Engineer: The target is a PilZ domain-containing protein from an unclassified Methylobacterium: MTERRNLPRKRVLKAAKIIFSHGGSVMDCTVRNVSNAGAKLTLPSSVGVPETFTLVIEADGTQHACKLIRRESEAVGVQFVSSLT

The starting antibody Fv, numbered sequentially along each chain: VH: DVQLQESGPSLVKPSQTLSLTCSVTGDLISSDFWSWIRKFPGNRLEYMGYVDDGGNTEYNPSLKSRISITRDTSKNQYYLDLNSVTTEDTATYYCANEDLDYWGQGTLVTVSA VL: DIVLTQSPATLSVTPGNSVSLSCRASQSVSMDGHWYQQKSHESPRLLIKAAKIRNSGIPSRFSGSGSGTDFTLSINSVETEDFGMYFCQQIDDGNDTFGGGTKLEIK

Predicted structure:
Amino acid sequence: MTERRNLPRKRVLKAAKIIFSHGGSVMDCTVRNVSNAGAKLTLPSSVGVPETFTLVIEADGTQHACKLIRRESEAVGVQFVSSLT
Amino acid sequence: DVQLQESGPSLVKPSQTLSLTCSVTGDLISSDFWSWIRKFPGNRLEYMGYVDDGGNTEYNPSLKSRISITRDTSKNQYYLDLNSVTTEDTATYYCANEDLDYWGQGTLVTVSA
Amino acid sequence: DIVLTQSPATLSVTPGNSVSLSCRASQSVSMDGHWYQQKSHESPRLLIKAAKIRNSGIPSRFSGSGSGTDFTLSINSVETEDFGMYFCQQIDDGNDTFGGGTKLEIK
């Protein structure tokens, strides 16, 4: 059985924010790895992370529209659905 | 908690391949990225490379011609092979997870005739 | 390649006093820099991730700051268990680099 995904993931560690409810709700997270198609985010608890949200990378303000794919107790996997400015 | 343990020979002759194993407990190696780092005499640290959660690898460009990182998900182990070693490869070798917050205890490998 | 220069190489401090350790990058880096502590005969311990985020279980006397080329690790009220080596790191996929280290020792 192959161990490969379609897209390699780059190892990173970047502070970020999960933004939802039209900007009224914010959760802090850390981006742990990223590809062109998605990312792994870690945070103290995944409870309350919505099915869709905006991810904002604090260092450069980069934004991604995200769909939640996987939920673990302290991590979520996300798919990037489009680019935002 | 995740625990990592390095194993392998402590002495390797020049021109041979240095081969190390990292045994992981407390997590599946298929769920994280797994790294090799080494510390030279004189306290200089060098990041060597990683295998990602899908089995893809990325290596330090300075080592790319002679390094290989592989894994065996059925044994929950991942491996370092460093070819054509010289005395400059004498170091303490560490395995670590993606966050670099879980490290093995380190294993000193001496390259000597 | 990015070179990380740590200063001072050795820092002598009396327990209870506060210190700052410097890490300078040869070119601008994002917030993906880390700080590690390594005591004698121990593995490195991650203190600060992404320049400013304290790792789980790290005492609040440790803090990180900075961006671009200049990064600082601050230790308020140094305790005896804090003596040892401190390293900064930048993450660049497989081409990470570490600083040369600062030794924190008792004065």
């Amino acid at each position: 059985m192959t161990e490969r995904r379609n897209l390699p993931r780059k190892r990173v560690l970047k502070a970020a924010k999960i933004i939802f409810s039209h900007g009224g709700s914010v959760m802090d997270c850390t981006v742990r790895n990223v590809s062109n198609a998605g990312a792994k985010l870690t945070l103290p608890s995944s409870v309350g992370v919505p099915e869709t949200f905006t991810l904002v990378i604090e260092a450069d303000g980069t934004q991604h529209a995200c769909k939640l794919i996987r939920r673990e107790s302290e991590a979520v996997g996300v798919q990037f659905v489009s680019s935002l400015t | 908690d995740v625990q990592l343990q390095e194993s392998g020979p402590s002495l390797v002759k020049p021109s041979q391949t240095l081969s190390l194993t990292c045994s992981v407990t407390g997590d599946l190696i298929s769920s994280d990225f797994w790294s090799w780092i080494r510390k030279f005499p004189g306290n200089r640290l060098e990041y060597m490379g990683y295998v990602d959660d899908g089995g893809n690898t990325e290596y330090n460009p300075s080592l790319k011609s002679r390094i290989s990182i592989t894994r065996d998900t059925s044994k929950n182990q991942y491996y370092l092979d460093l070819n054509s070693v010289t005395t400059e490869d004498t170091a303490t070798y560490y395995c670590a997870n993606e966050d670099l917050d879980y490290w093995g205890q380190g294993t000193l490998v001496t390259v000597s005739a | 390649d990015i070179v990380l220069t740590q200063s001072p190489a050795t820092l002598s401090v009396t327990p209870g006093n506060s210190v700052s350790l410097s890490c300078r990058a040869s070119q601008s880096v994002s917030m993906d820099g880390h700080w590690y502590q390594q005591k004698s005969h121990e593995s490195p311990r991650l203190l600060i991730k992404a320049a400013k985020i304290r790792n789980s279980g790290i005492p609040s006397r440790f803090s990180g700051s900075g961006s671009g080329t200049d990064f600082t690790l601050s230790i308020n009220s140094v305790e005896t268990e804090d003596f040892g080596m401190y390293f900064c790191q930048q993450i660049d996929d497989g081409n990470d680099t570490f600083g040369g280290g600062t030794k924190l020792e008792i004065k």

Analyst: Every structure and binding effect here is computed, not measured.

Engineer: Could VL D32A+D93S weaken the interaction? D32 grazes target L13 and K14, while D93 rests against target K10 and hydrogen-bonds to R11's backbone.

Analyst: Unlikely; it should strengthen it, so this becomes the reference. A32 makes no lasting contact, S93 hydrogen-bonds to target R11 through its own backbone, and VL M31 gains contact with target A15. Smaller side chains may let the loops settle closer.

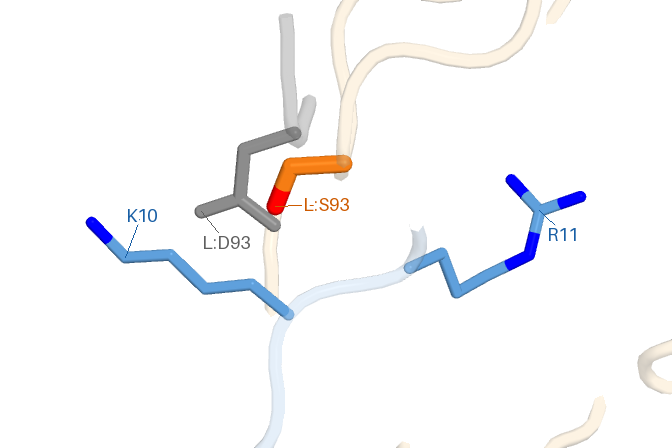
VL D93S beside target K10 and R11, with the old side chain gray, the new orange and the target blue. Dashes in these pictures mark polar contacts in a single prediction; only those that persist from model to model count as bonds in the text.

Engineer: Tell me what VH F33N with VL H34Y+I91P does to affinity. F33 packs against target R9, R11 and N33, H34 against L13, and I91 against R11, V12 and L13.

Analyst: It lowers predicted affinity sharply, and no reliable pose emerges. Replacing two hydrophobic contacts around target R11 may be responsible.

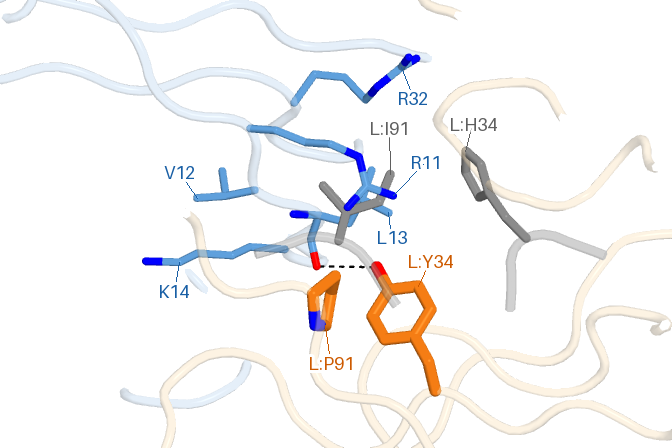
VL I91P+H34Y near target R11, V12 and L13.

Engineer: What's the likely effect of VH F33L+G54Q+D99Y? Besides F33's packing, G54's backbone hydrogen-bonds to target N6, and D99 forms salt bridges with target R32 and K40.

Analyst: Likely a large loss in binding, with the pose uncertain. Tyrosine cannot replace aspartate's charge, which is one plausible cause.

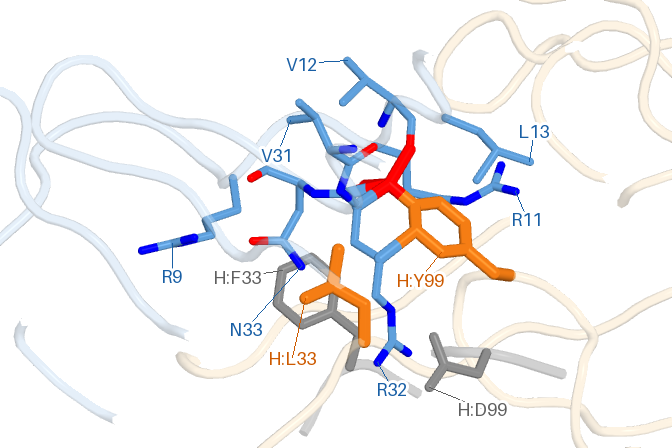
VH D99Y+F33L near target R9, R11, R32 and N33.

Engineer: Were the binder to carry VH G54N+D99W, changing those same contacts with target N6, R32 and K40, how would it fare?

Analyst: Likely far worse than the reference, with no dependable placement. Keeping VH F33 isn't enough; the lost charge, tryptophan's bulk or glycine's lost flexibility could each matter.

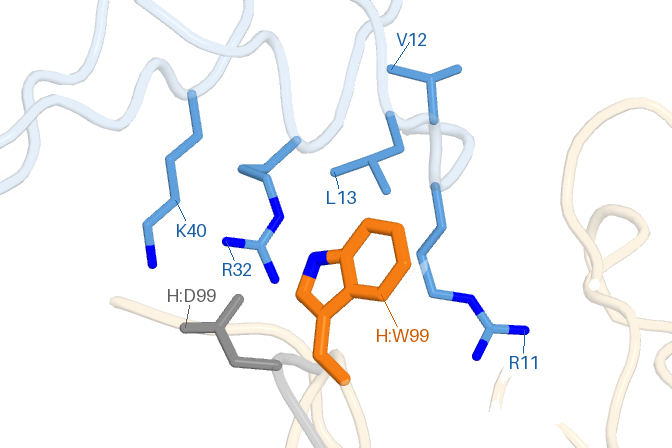
VH D99W near target R11, R32 and K40.

Engineer: Classify VH D99T with VL D96L: enhancing, neutral or detrimental? D99 pairs with target R32 and K40, and D96 with target R11.

Analyst: Strongly detrimental in the prediction, and the pose is unresolved. Both edits remove acids, probably leaving this basic surface short of partners.

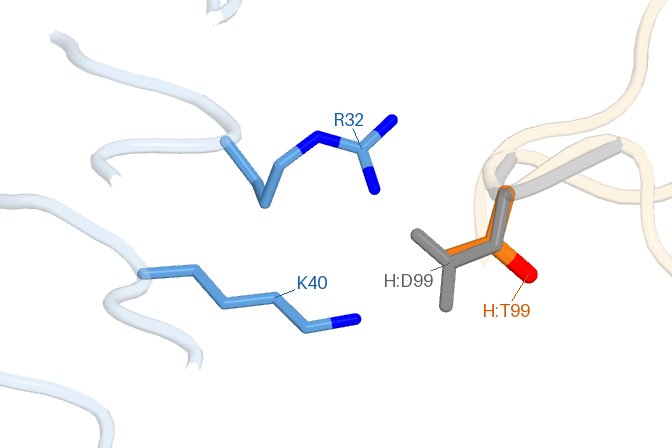
VH D99T, overlaid on the earlier design's pose, beside target R32 and K40.

Engineer: Could VL S30D+M31I weaken binding? S30 touches target K14 and hydrogen-bonds to A15's backbone; M31 lies against target L13 and A15.

Analyst: Unlikely; it should stay similar, so the reference stands. D30 touches target K14 and A59 without the hydrogen bond, while I31 covers L13, K14 and A15. Added packing may offset the lost bond.

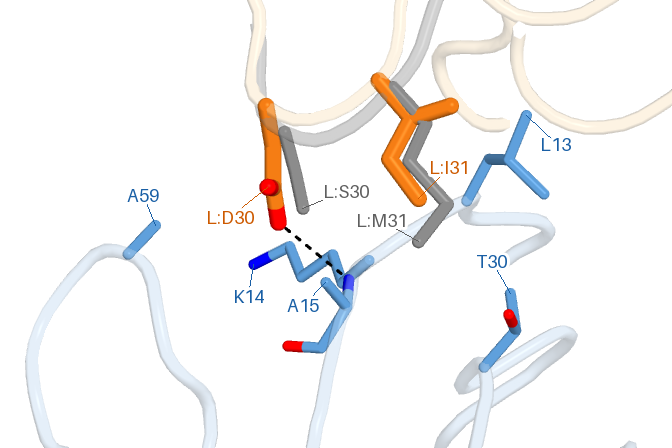
VL M31I+S30D near target L13, K14, A15 and A59.

Engineer: What does VH F33I with VL D92T do to affinity? F33 spans target R9, R11 and N33; D92 only brushes R11.

Analyst: It's predicted to lower it. I33 no longer reaches target R9, and T92 remains marginal. VL S93 loses a hydrogen bond to target R11, though VH D53 gains a salt bridge with R9. A flat ring may cover these arginines better.

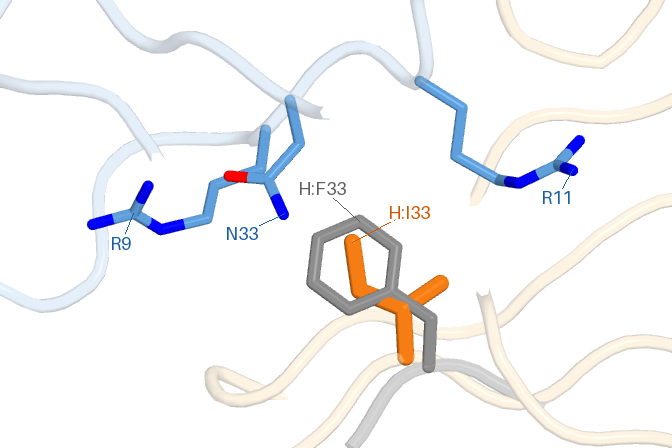
VH F33I beside target R9, R11 and N33.

Engineer: What's the likely effect of VH Y50F with VL I91V+D92G? Y50 hydrogen-bonds to the backbone of target R9 and R11 and packs against R11. I91 contacts target R11 through L13, and D92 skims R11.

Analyst: Likely a large loss, without a trustworthy pose. Removing tyrosine's hydroxyl and shortening isoleucine could both loosen the hold on target R11.

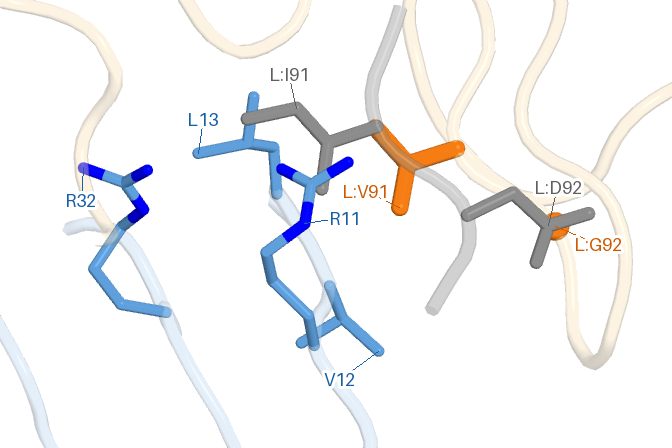
VL I91V+D92G near target R11, V12 and L13.

Engineer: How would VH D52P with VL A50P+I91L fare? D52 hydrogen-bonds to target R9's backbone, A50 grazes target L13 and T30, and I91 sits against R11 through L13.

Analyst: Likely much worse than the reference, with no convincing pose. The prolines could distort both loops, so leucine can't be blamed alone.

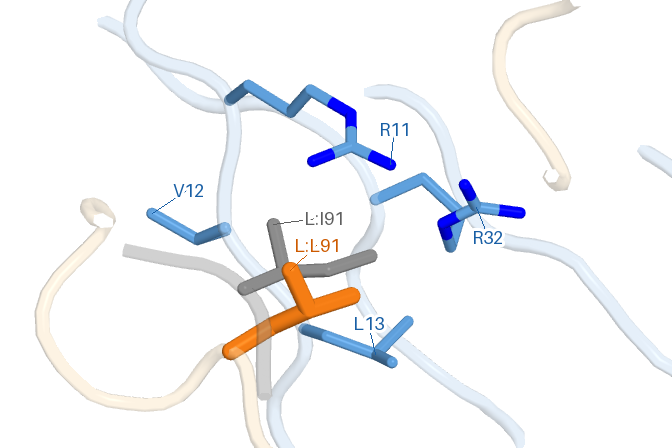
VL I91L near target R11, V12 and L13.

Engineer: Classify VH F33W+D99G, replacing the ring against target R9, R11 and N33 and the acid facing R32 and K40.

Analyst: Predicted to be strongly detrimental, with placement again uncertain. Large or small, every uncharged replacement for VH D99 has accompanied this result. That suggests its charge matters, although it never changes alone.

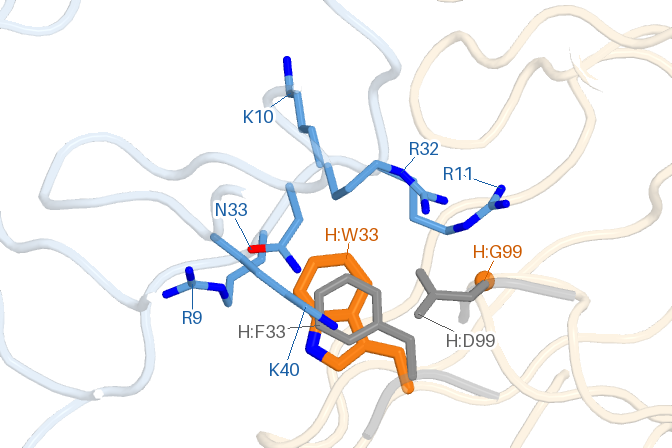
VH F33W+D99G, overlaid on the earlier design's pose, near target R9, R11, R32 and K40.

Engineer: Could VL M31I+G33V+R54L weaken binding? M31 touches target L13 and A15; G33 and R54 have no consistent contact.

Analyst: Unlikely; it should strengthen it, making this the new reference. I31 keeps target A15, V33 brushes L13, L54 stays out of contact, and VL A32 now packs against target L13. A reshaped loop or less positive charge might help, but the contacts don't settle it.

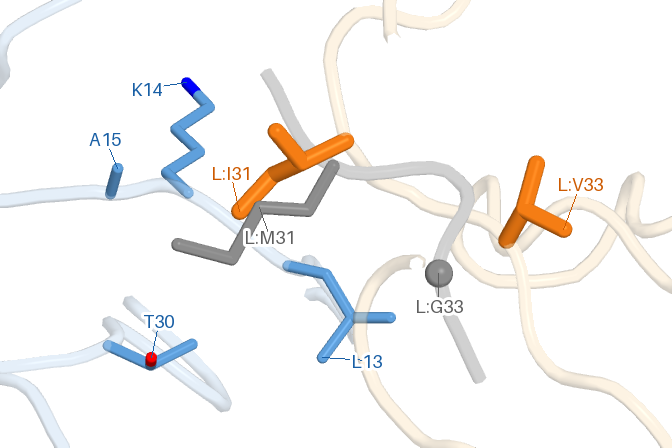
VL M31I+G33V near target L13, K14 and A15.

Engineer: Tell me what VH D52F+G55N does to affinity. D52 lies against target R9 and hydrogen-bonds to its backbone; G55 hardly reaches target E3.

Analyst: It should lower it substantially. F52 keeps the packing without the hydrogen bond, and N55 grazes target R5. VL I31 gains target L13 and K14, but VL I91 loses R11 and V12. The missing polar anchor may unsettle the target's loop.

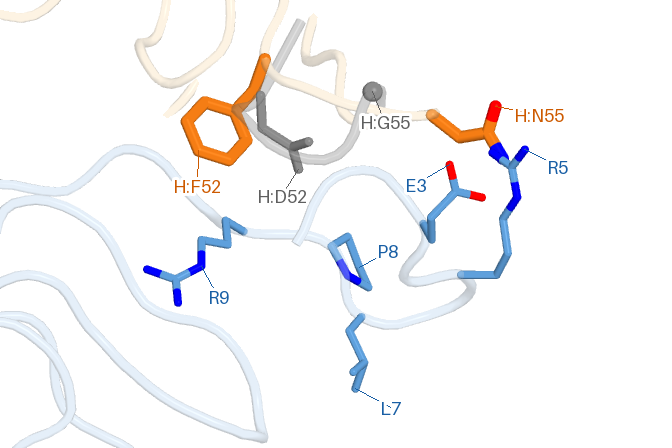
VH D52F+G55N near target E3, R5 and R9.

Engineer: What's the likely effect of VH F33L+Y50F with VL I91W? All three pack around target R11, and Y50 also hydrogen-bonds to the R9 and R11 backbone.

Analyst: Likely a large loss. L33 keeps the same neighbours, F50 loses the hydrogen bonds, and W91 trades target V12 for R32. Packing alone apparently can't compensate for the hydroxyl, though tryptophan may also fit poorly.

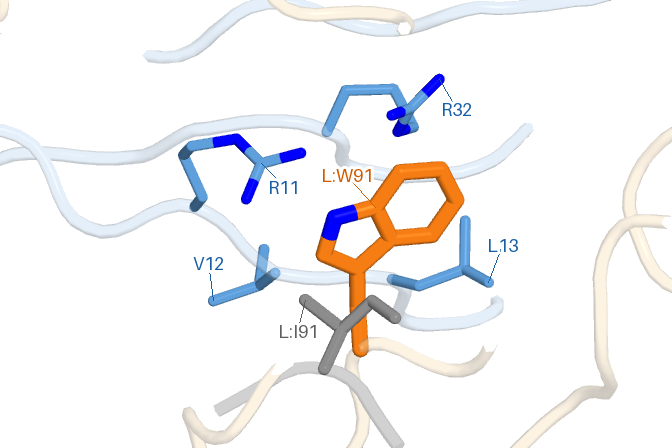
VL I91W near target R11, V12, L13 and R32.

Engineer: Were the binder to carry VH D53R with VL S93Y, how would it fare? D53 brushes target R9, and S93 hydrogen-bonds to target R11.

Analyst: Likely far worse than the reference. R53 approaches target R9 and R70, suggesting repulsion. Y93 touches target K10 and keeps only the backbone-to-backbone bond with R11. VH E98 gains a hydrogen bond to target R11, but VH E58 loses its salt bridge with K10.

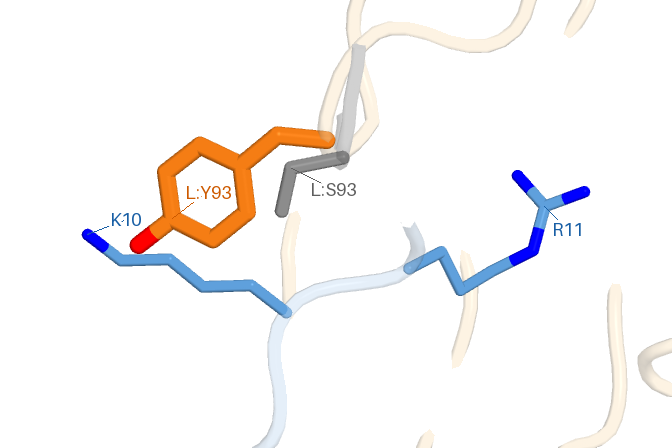
VL S93Y beside target K10 and R11.

Engineer: Classify VL H34E+N95K. H34 rests against target L13, and N95 makes no lasting contact.

Analyst: Enhancing in the prediction, so it becomes the reference. E34 keeps target L13, and K95 stays uninvolved. VH E98 gains packing with target R11 and R32 and a hydrogen bond to R11. Meanwhile, VH Y47 and VL S93 each lose a bond to target R11, and VL A32 loses L13. Glutamate may suit the basic surroundings, but these mixed changes leave the cause unclear.

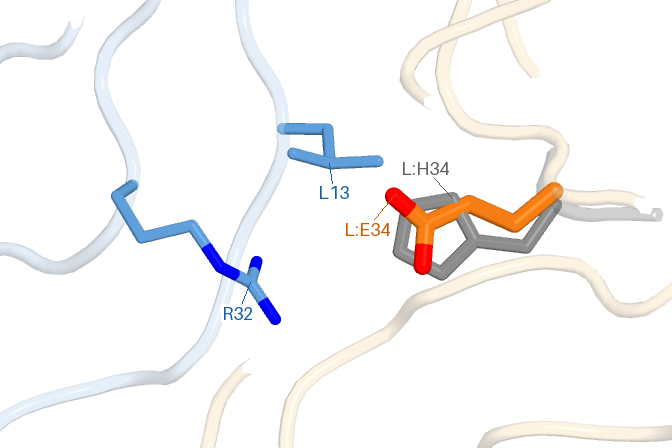
VL H34E beside target L13 and R32.

Engineer: Could VH F33H with VL I91E+D96W weaken binding? F33 and I91 pack around target R11, and D96 forms a salt bridge with it.

Analyst: Yes, it likely weakens it greatly, and the pose shifts. H33 bonds to target R9's backbone, E91 to L13's backbone, and W96 covers R11 through L13. VL E91 and E34 form salt bridges with target K14 and R32, respectively. These apparently can't make up for target R11 losing its acid partner and its backbone bond to VL S93.

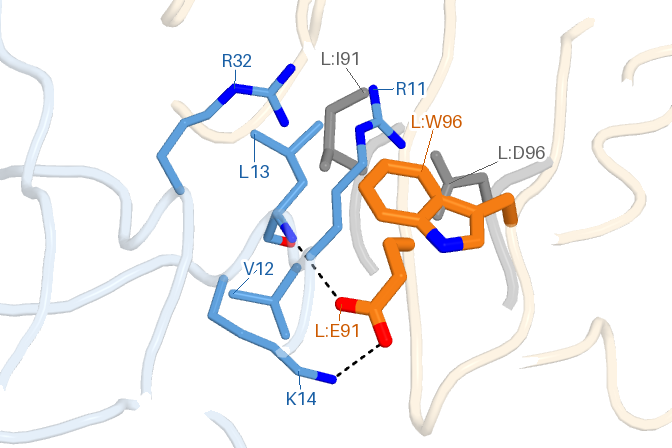
VL I91E+D96W near target R11, L13, K14 and R32, with the old binder overlaid on the new pose.

Engineer: Which design is best overall?

Analyst: The one carrying VL M31I+D32A+G33V+H34E+R54L+D93S+N95K, with VH unchanged. It is predicted to bind far better than the start, with moderate confidence in the interface: VH: DVQLQESGPSLVKPSQTLSLTCSVTGDLISSDFWSWIRKFPGNRLEYMGYVDDGGNTEYNPSLKSRISITRDTSKNQYYLDLNSVTTEDTATYYCANEDLDYWGQGTLVTVSA VL: DIVLTQSPATLSVTPGNSVSLSCRASQSVSIAVEWYQQKSHESPRLLIKAAKILNSGIPSRFSGSGSGTDFTLSINSVETEDFGMYFCQQIDSGKDTFGGGTKLEIK

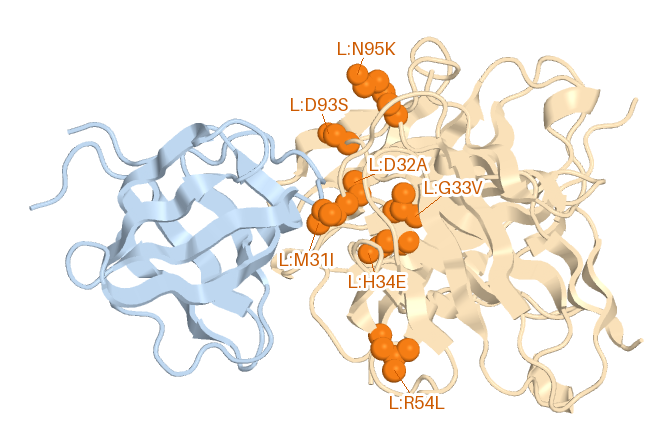
The final complex, with the target pale blue, the binder pale orange and changed side chains as orange spheres.

Engineer: What does this target want from a binder?

Analyst: The predictions favor enclosing target R11 with aromatic VH F33 and Y50, branched hydrophobic VL I91 and acidic VL D96. They favor hydrogen bonds to the target's R9 to R11 backbone from VH Y50, VH D52 and a small VL S93. Acids at VH D53, E98 and D99 complement target R9, K40 and R32, respectively. The VL loop beside target L13 through A15 is more tolerant and accepts modest hydrophobic side chains.

The predictions argue against removing those acids or Y50's hydroxyl, replacing F33 or I91, or placing positive charge near target R9. Because edits always came in groups, each position's role remains an inference.